# Reshaping a minibinder against an Aeromonas hydrolase

The target was an alpha/beta fold hydrolase from Aeromonas, possibly just one domain of it, and the binder was a 92-residue minibinder.

Target sequence: MQSQTHTFIVNGSAQPCLQAGSGEPLLLIHGALANHTLWLEHIELLSQHYTVYAPTLRHFGEAGKEGPFGLETHAGDLLALLAQLACGPVHLVGWSYRM

Starting design: GEEEEEEEEELLESFKFQIKIILKLLEFLGDEIEDEEDKKQNKKNRKEAEEMLKAVEEEMKKRPSSFSFPFQHASIFLRVVLQYFARRRRRQ

Here is the predicted structure of the unmutated complex.
């Protein structure tokens, strides 16, 4: 899997976003656990069929830490990301996994 | 055991978090959508995500010994037409 990370500024906050694969755009929304191993496995699988955009939500990982934690913050940041990507129709995917 | 119960609850909480973000994003997109077919698709996607959230919440009310198999992973796939960024271009 070839991938690149680009950091966007969304609502004044840094949002790292991994991009991988080719095909229809797909936004992969991570869960509260943010397990990097499973997250990379999800991206690897999806990137075989989609152009995967996998942002790190505010307050997680290397993302910005300004402002409140919450659904409006996270969704607002994702809305701003989608506006900057301008990729047309997109799949929204949440994928959690346990073994 | 108690450890396995905690892991299952964490998985369900994590998936619930994802669905709630998706629902809020669909709400924000819905406020920006002007095309009638895109509005219909957005409403359909919101209903699907709401039904999934409800199913997750019902599963979380069960004791782990009663969990439905195979809840080994959970996912939601929705296709969204992003008229939001197209609206911004039209308004410029």

The binder's first helix lay along the target, with F17 nestled among target G31, A32, L57, F60, F69 and H74. Binder Q18 hydrogen-bonded to the backbone of target I29 and W95, and binder L25 rested against target L78, L79 and L92. Binder residues 72–80 ran beside target residues 90–98, joined through backbone hydrogen bonds.

All structures and binding outcomes here came from a predictive model, and none was measured in an experiment. Each variant was compared with the working design, the best one up to that point.

## Variant 1

Q72L/I76T/F77Y/R89M was predicted to destabilize the complex greatly. On the binder strand, positions 72 and 76 lost their backbone bonds to target R98 and G94. Binder Y77 reached target W95 as well as V93, while M89 only grazed the target. Weakened strand pairing may have outweighed the extra aromatic contact.

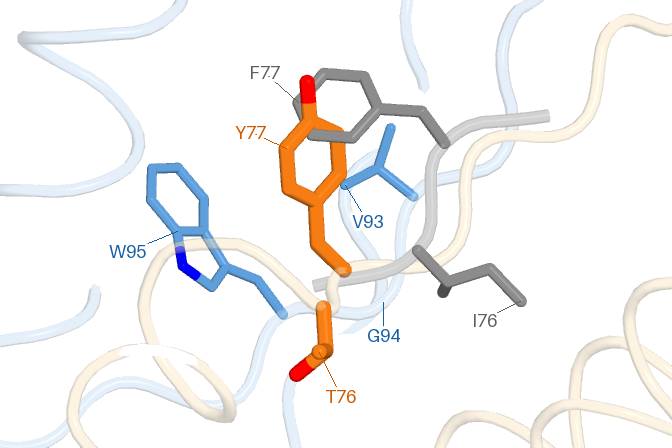
F77Y and I76T near target V93, G94 and W95, with the old binder laid onto the new pose (old side chains gray, new ones orange, target residues blue). These views use one predicted model apiece and draw its polar contacts as dashes; the description keeps to bonds found in a majority of the models.

## Variant 2

With K24F/H73M/A74I/I76N, binding became far less likely, and the model could not place the binder reliably. Binder K24 had lain against target E72 and A75, H73 against target W95 and Y97, and A74 and I76 had paired with the target backbone. Rebuilding so much of the strand may have upset that pairing.

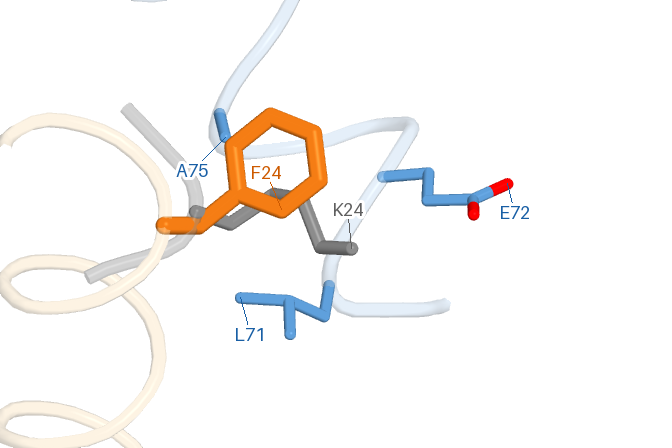
K24F with target L71, E72 and A75.

## Variant 3

The model rated F17N/I76S/R79M much less likely to bind. Binder N17 merely brushed target A32, vacating the pocket that phenylalanine had filled. The binder also moved, with M79 taking over the backbone bond to target G94 and S76 meeting target W95 and Y97. A small polar side chain was probably a poor match for the largely hydrophobic pocket.

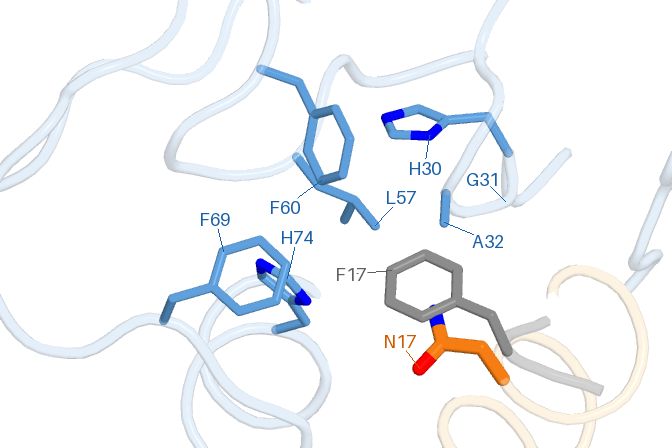
F17N with target H30, G31, A32, L57, F60, F69 and H74.

## Variant 4

K20H/L26F/L82I sharply lowered the predicted chance of binding and left no dependable pose. Binder K20 had touched target L71, binder L26 target L92, and binder L82 target L82 and V90. These earlier contacts did not reveal which replacement mattered.

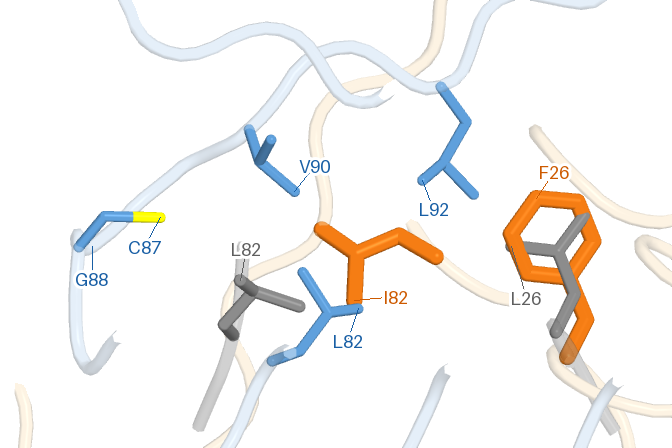
L82I and L26F near target L82, C87, G88, V90 and L92, with the variant laid onto the earlier pose.

## Variant 5

E8Y/F15H/K24R was predicted to destabilize the complex. Binder Y8 gave up the salt bridge to target R98, but R24 formed one with target E72, and H15 settled against target S96. The contacts offered no clear explanation, though a new charge pair evidently did not guarantee a better prediction.

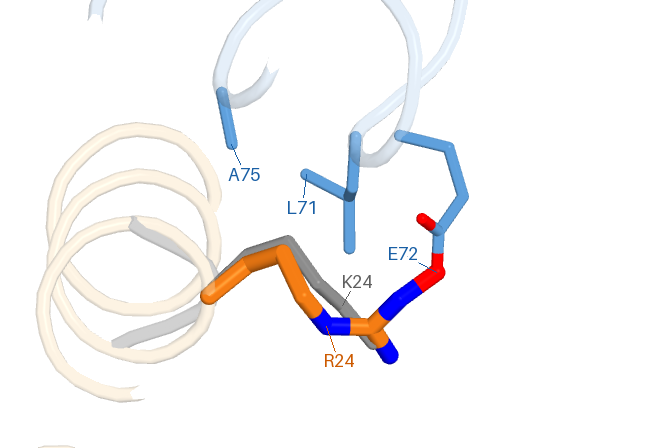
K24R with target L71, E72 and A75.

## Variant 6

K20Q/E51K/Q72L/F77S left predicted binding about unchanged and was not kept. Binder Q20 still met target L71, and position 51 stayed clear of the interface. Binder L72 lost the backbone bond to target R98, S77 let go of target V93, and Q18 lost its bond to target S96. Those contacts seemed dispensable here.

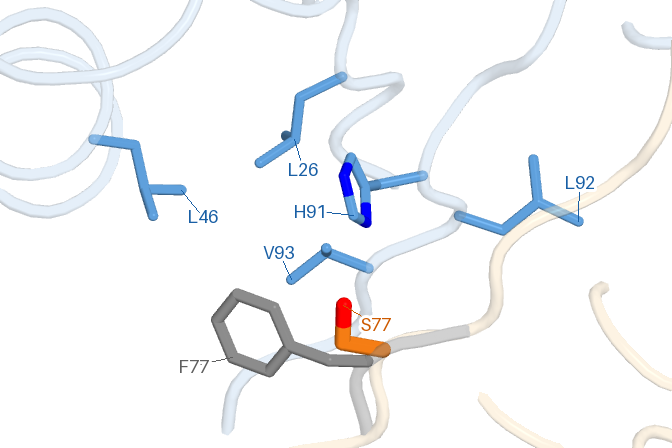
F77S with target L26, L46, H91, L92 and V93.

## Variant 7

For E10L/L25G/F85Y, the model predicted a much less stable complex. Binder positions 10 and 85 kept their partners, but G25 only skimmed target A75 and L79, where leucine had covered target L78, L79 and L92. Glycine probably left this hydrophobic patch unfilled and may also have loosened the helix.

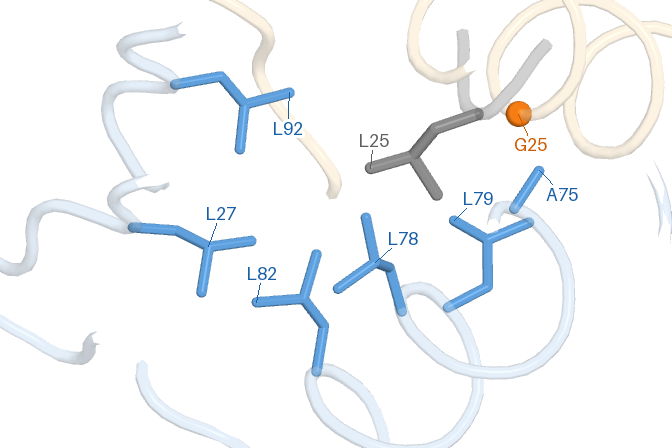
L25G with target L27, A75, L78, L79, L82 and L92.

## Variant 8

E8L/F17W/L25I/F28M was predicted to stabilize the complex and became the working design. Binder W17 occupied the aromatic pocket, gaining target H30 while losing F69. Binder I25 kept the leucine patch and added target A75, and M28 retained target A75 and L79 but not E72 or G76. Binder L8 had no lasting contact, so the salt bridge to target R98 was not essential. Better hydrophobic fit at 17 and 25 was a plausible cause, though no replacement was tested alone.

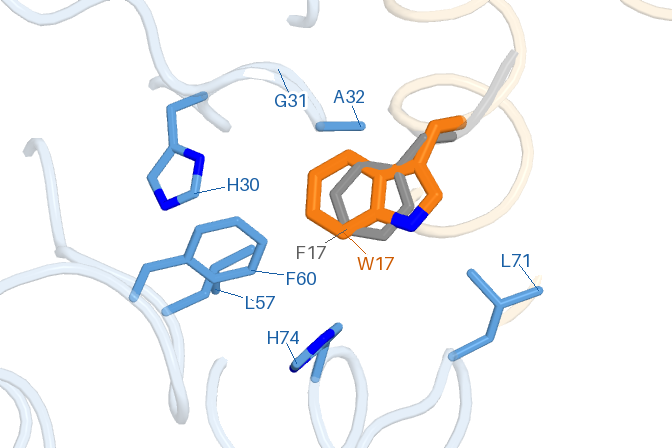
F17W with target H30, G31, A32, L57, F60, L71 and H74.

## Variant 9

L11R/S14D/I25R/F85W was far less likely to bind, by the model, which found no trustworthy arrangement. Binder R25 would have brought charge to the leucine patch, and R11 would have neighbored the like-charged target R98. Binder D14 replaced a serine bonded to the target A32 backbone, and W85 enlarged a ring lying against target L79 and L82. Any of these could have contributed.

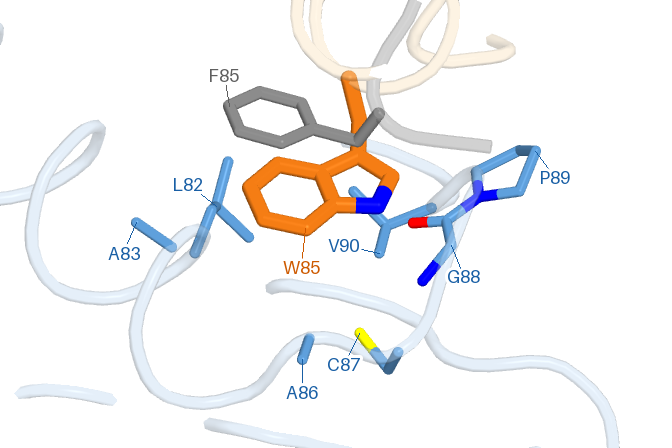
F85W with target L82, A83, A86, C87, G88, P89 and V90.

## Variant 10

Q18E/I21Q/K24M/V80I was predicted to destabilize the complex severely, leaving its geometry uncertain. Binder Q18 had bonded to the backbone of target I29 and W95, and glutamate lacks its hydrogen-donating amide. Binder Q21 also put a polar group where isoleucine had met target I29. These changes seemed likelier causes than the milder ones facing target A75 and L92.

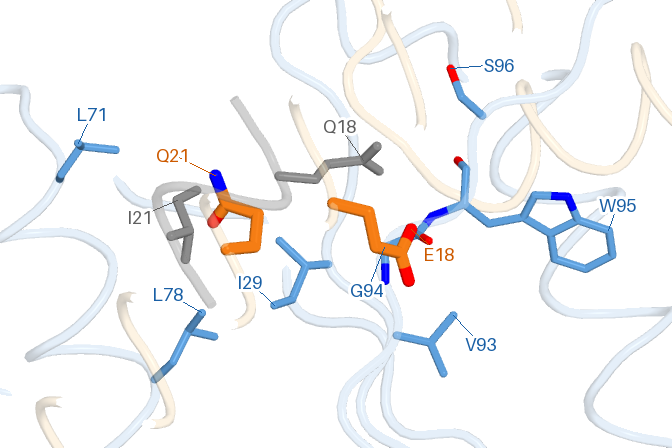
Q18E and I21Q near target I29, L71, L78, V93, G94, W95 and S96, with the variant laid onto the earlier pose.

## Variant 11

After E10Q/I21Y/R79Q/R89S, modelled binding was much less likely and no pose was convincing. Tyrosine may have been too bulky for the place binder I21 held beside target I29. The variant also removed binder R79, which had hydrogen-bonded to target H91, so the cause remained open.

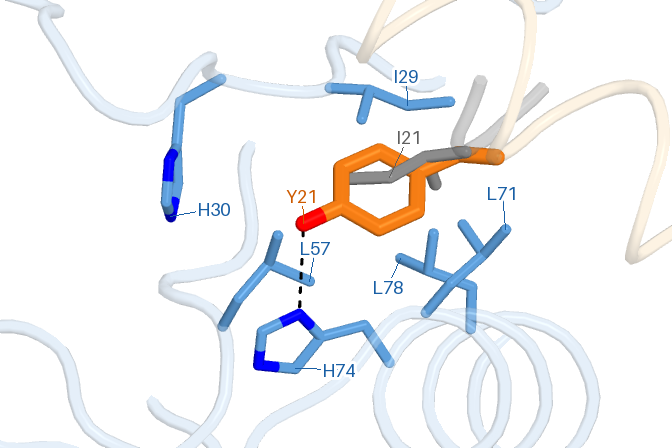
I21Y with target I29, H30, L57, L71, H74 and L78.

## Variant 12

E4V/K20M/I25N brought a large drop in predicted stability, with no reliable placement of the binder. Binder E4 had been marginal, and position 20 had already tolerated glutamine beside target L71. Suspicion therefore fell on binder N25, a polar residue facing target A75, L78, L79 and L92.

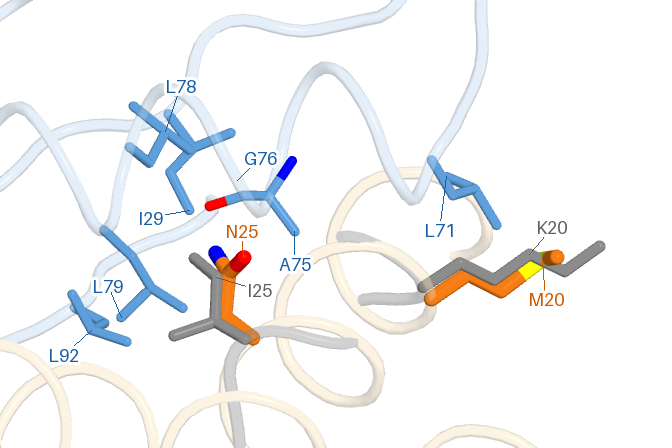
I25N and K20M near target I29, L71, A75, G76, L78, L79 and L92, with the variant laid onto the earlier pose.

## Variant 13

Q72L/F77S/L82Q was more likely to bind, by the model, and became the working design. The binder strand slid into a new register. Binder L72 gained a backbone bond to target G94, F71 covered target V93 and W95, and H73 hydrogen-bonded to target H91. Binder S77 left target W95, and Q82 released target V90 and L92.

The gain probably came from the new pairing as a whole. Q72L and F77S had been part of neutral variant 6, which suggested that their effect depended on the surrounding sequence.

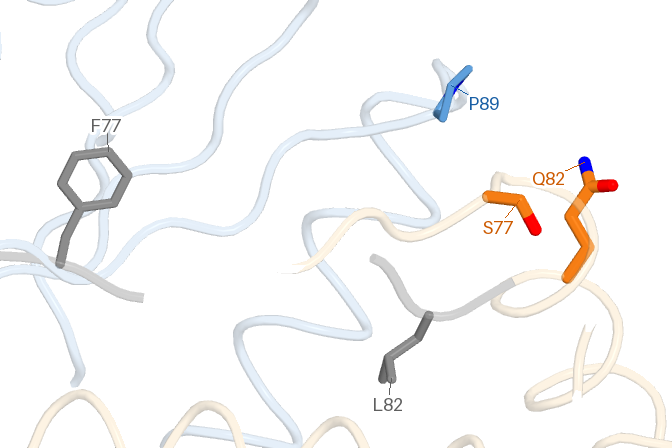
L82Q and F77S with target P89, the old binder laid onto the new pose.

## Variant 14

The model judged F15N/A74Q/Y84E strongly destabilizing. Binder Q74 lost the backbone bond to target L92, and the neighboring bonds from binder L72 and H73 disappeared too. Binder N15 withdrew from target G94, and E84 from target L79. Losing both strand pairing and aromatic contacts probably accounted for the decline.

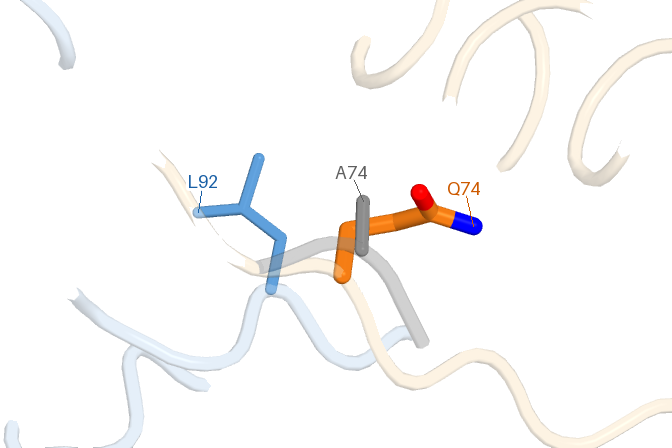
A74Q with target L92.

## Variant 15

Q18M/L29E/F71I made binding much less likely in the model. Binder M18 stayed in the same site but could not reproduce glutamine's bonds to the target backbone. Binder E29 abandoned the hydrophobic target L79, and I71 left target V93 and W95 as the binder repositioned. Each loss could have mattered.

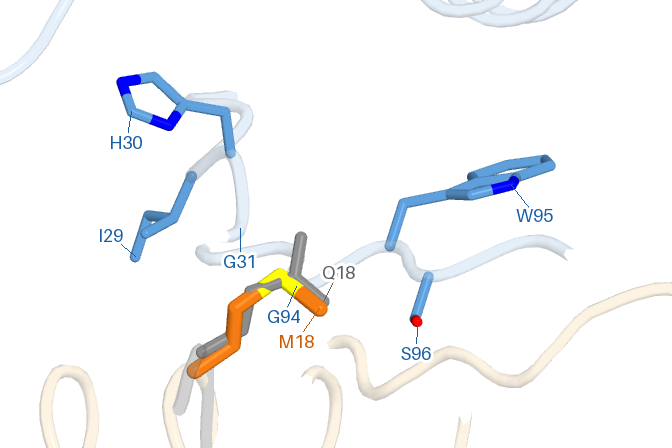
Q18M with target I29, H30, G31, G94, W95 and S96.

## Variant 16

Q18H/F69Y/L78F was predicted to destabilize the complex substantially. Binder H18 bonded to target S96 and the backbone of target I29, H30 and G31, but no longer to that of W95. Binder Y69 scarcely reached target R98, while F78 moved from target A86 to pair with target L92. This suggested that the favorable strand register had been lost, despite the rich bonding at position 18.

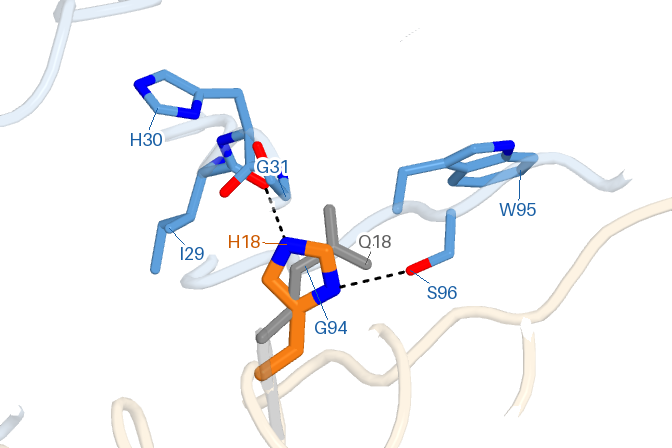
Q18H with target I29, H30, G31, G94, W95 and S96.

## Variant 17

With Q18P/L29M/L78I, the predicted complex was far less stable. Binder P18 lost glutamine's hydrogen bonds, and proline may have distorted the helix. Binder M29 kept target L79, but I78 paired with target L92, again indicating a displaced strand.

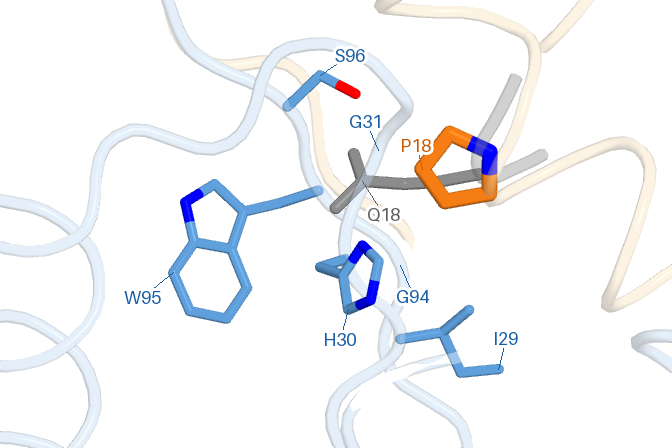
Q18P with target I29, H30, G31, G94, W95 and S96.

## The final design

Variant 13 was the best overall, carrying E8L/F17W/L25I/F28M/Q72L/F77S/L82Q. It was predicted to bind more readily than the starting design, with a confidently modelled interface.

Final design: GEEEEEELEELLESFKWQIKIILKILEMLGDEIEDEEDKKQNKKNRKEAEEMLKAVEEEMKKRPSSFSFPFLHASISLRVVQQYFARRRRRQ

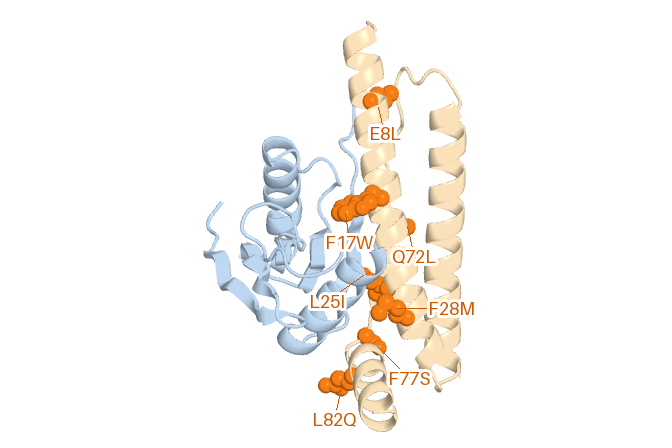
The whole final complex, with the target pale blue, the binder pale orange and side chains that differ from the start as orange spheres.

## What this target wants

The predictions favored a binder helix with a large aromatic at 17, in the pocket around target L57, F60 and H74, and glutamine at 18, bonding to the backbone of target I29 and W95. They also favored aliphatic side chains at binder 21, against target I29, and at 25, against target L78, L79 and L92.

Beside the helix, the preferred binder strand paired positions 72, 74 and 76 with target G94, L92 and V90. Binder F71 covered target V93 and W95, and H73 bonded to target H91. Hydrophobic binder residues at 28, 29, 84 and 85 gathered around target L79.

The predictions argued against a small polar residue at binder 17, any of the tested substitutes for Q18, polar or bulky residues at 21, and glycine, polar or charged residues at 25. Extra salt bridges or hydrogen bonds did not ensure improvement. Because replacements always came in groups, these preferences remained inferences about each position.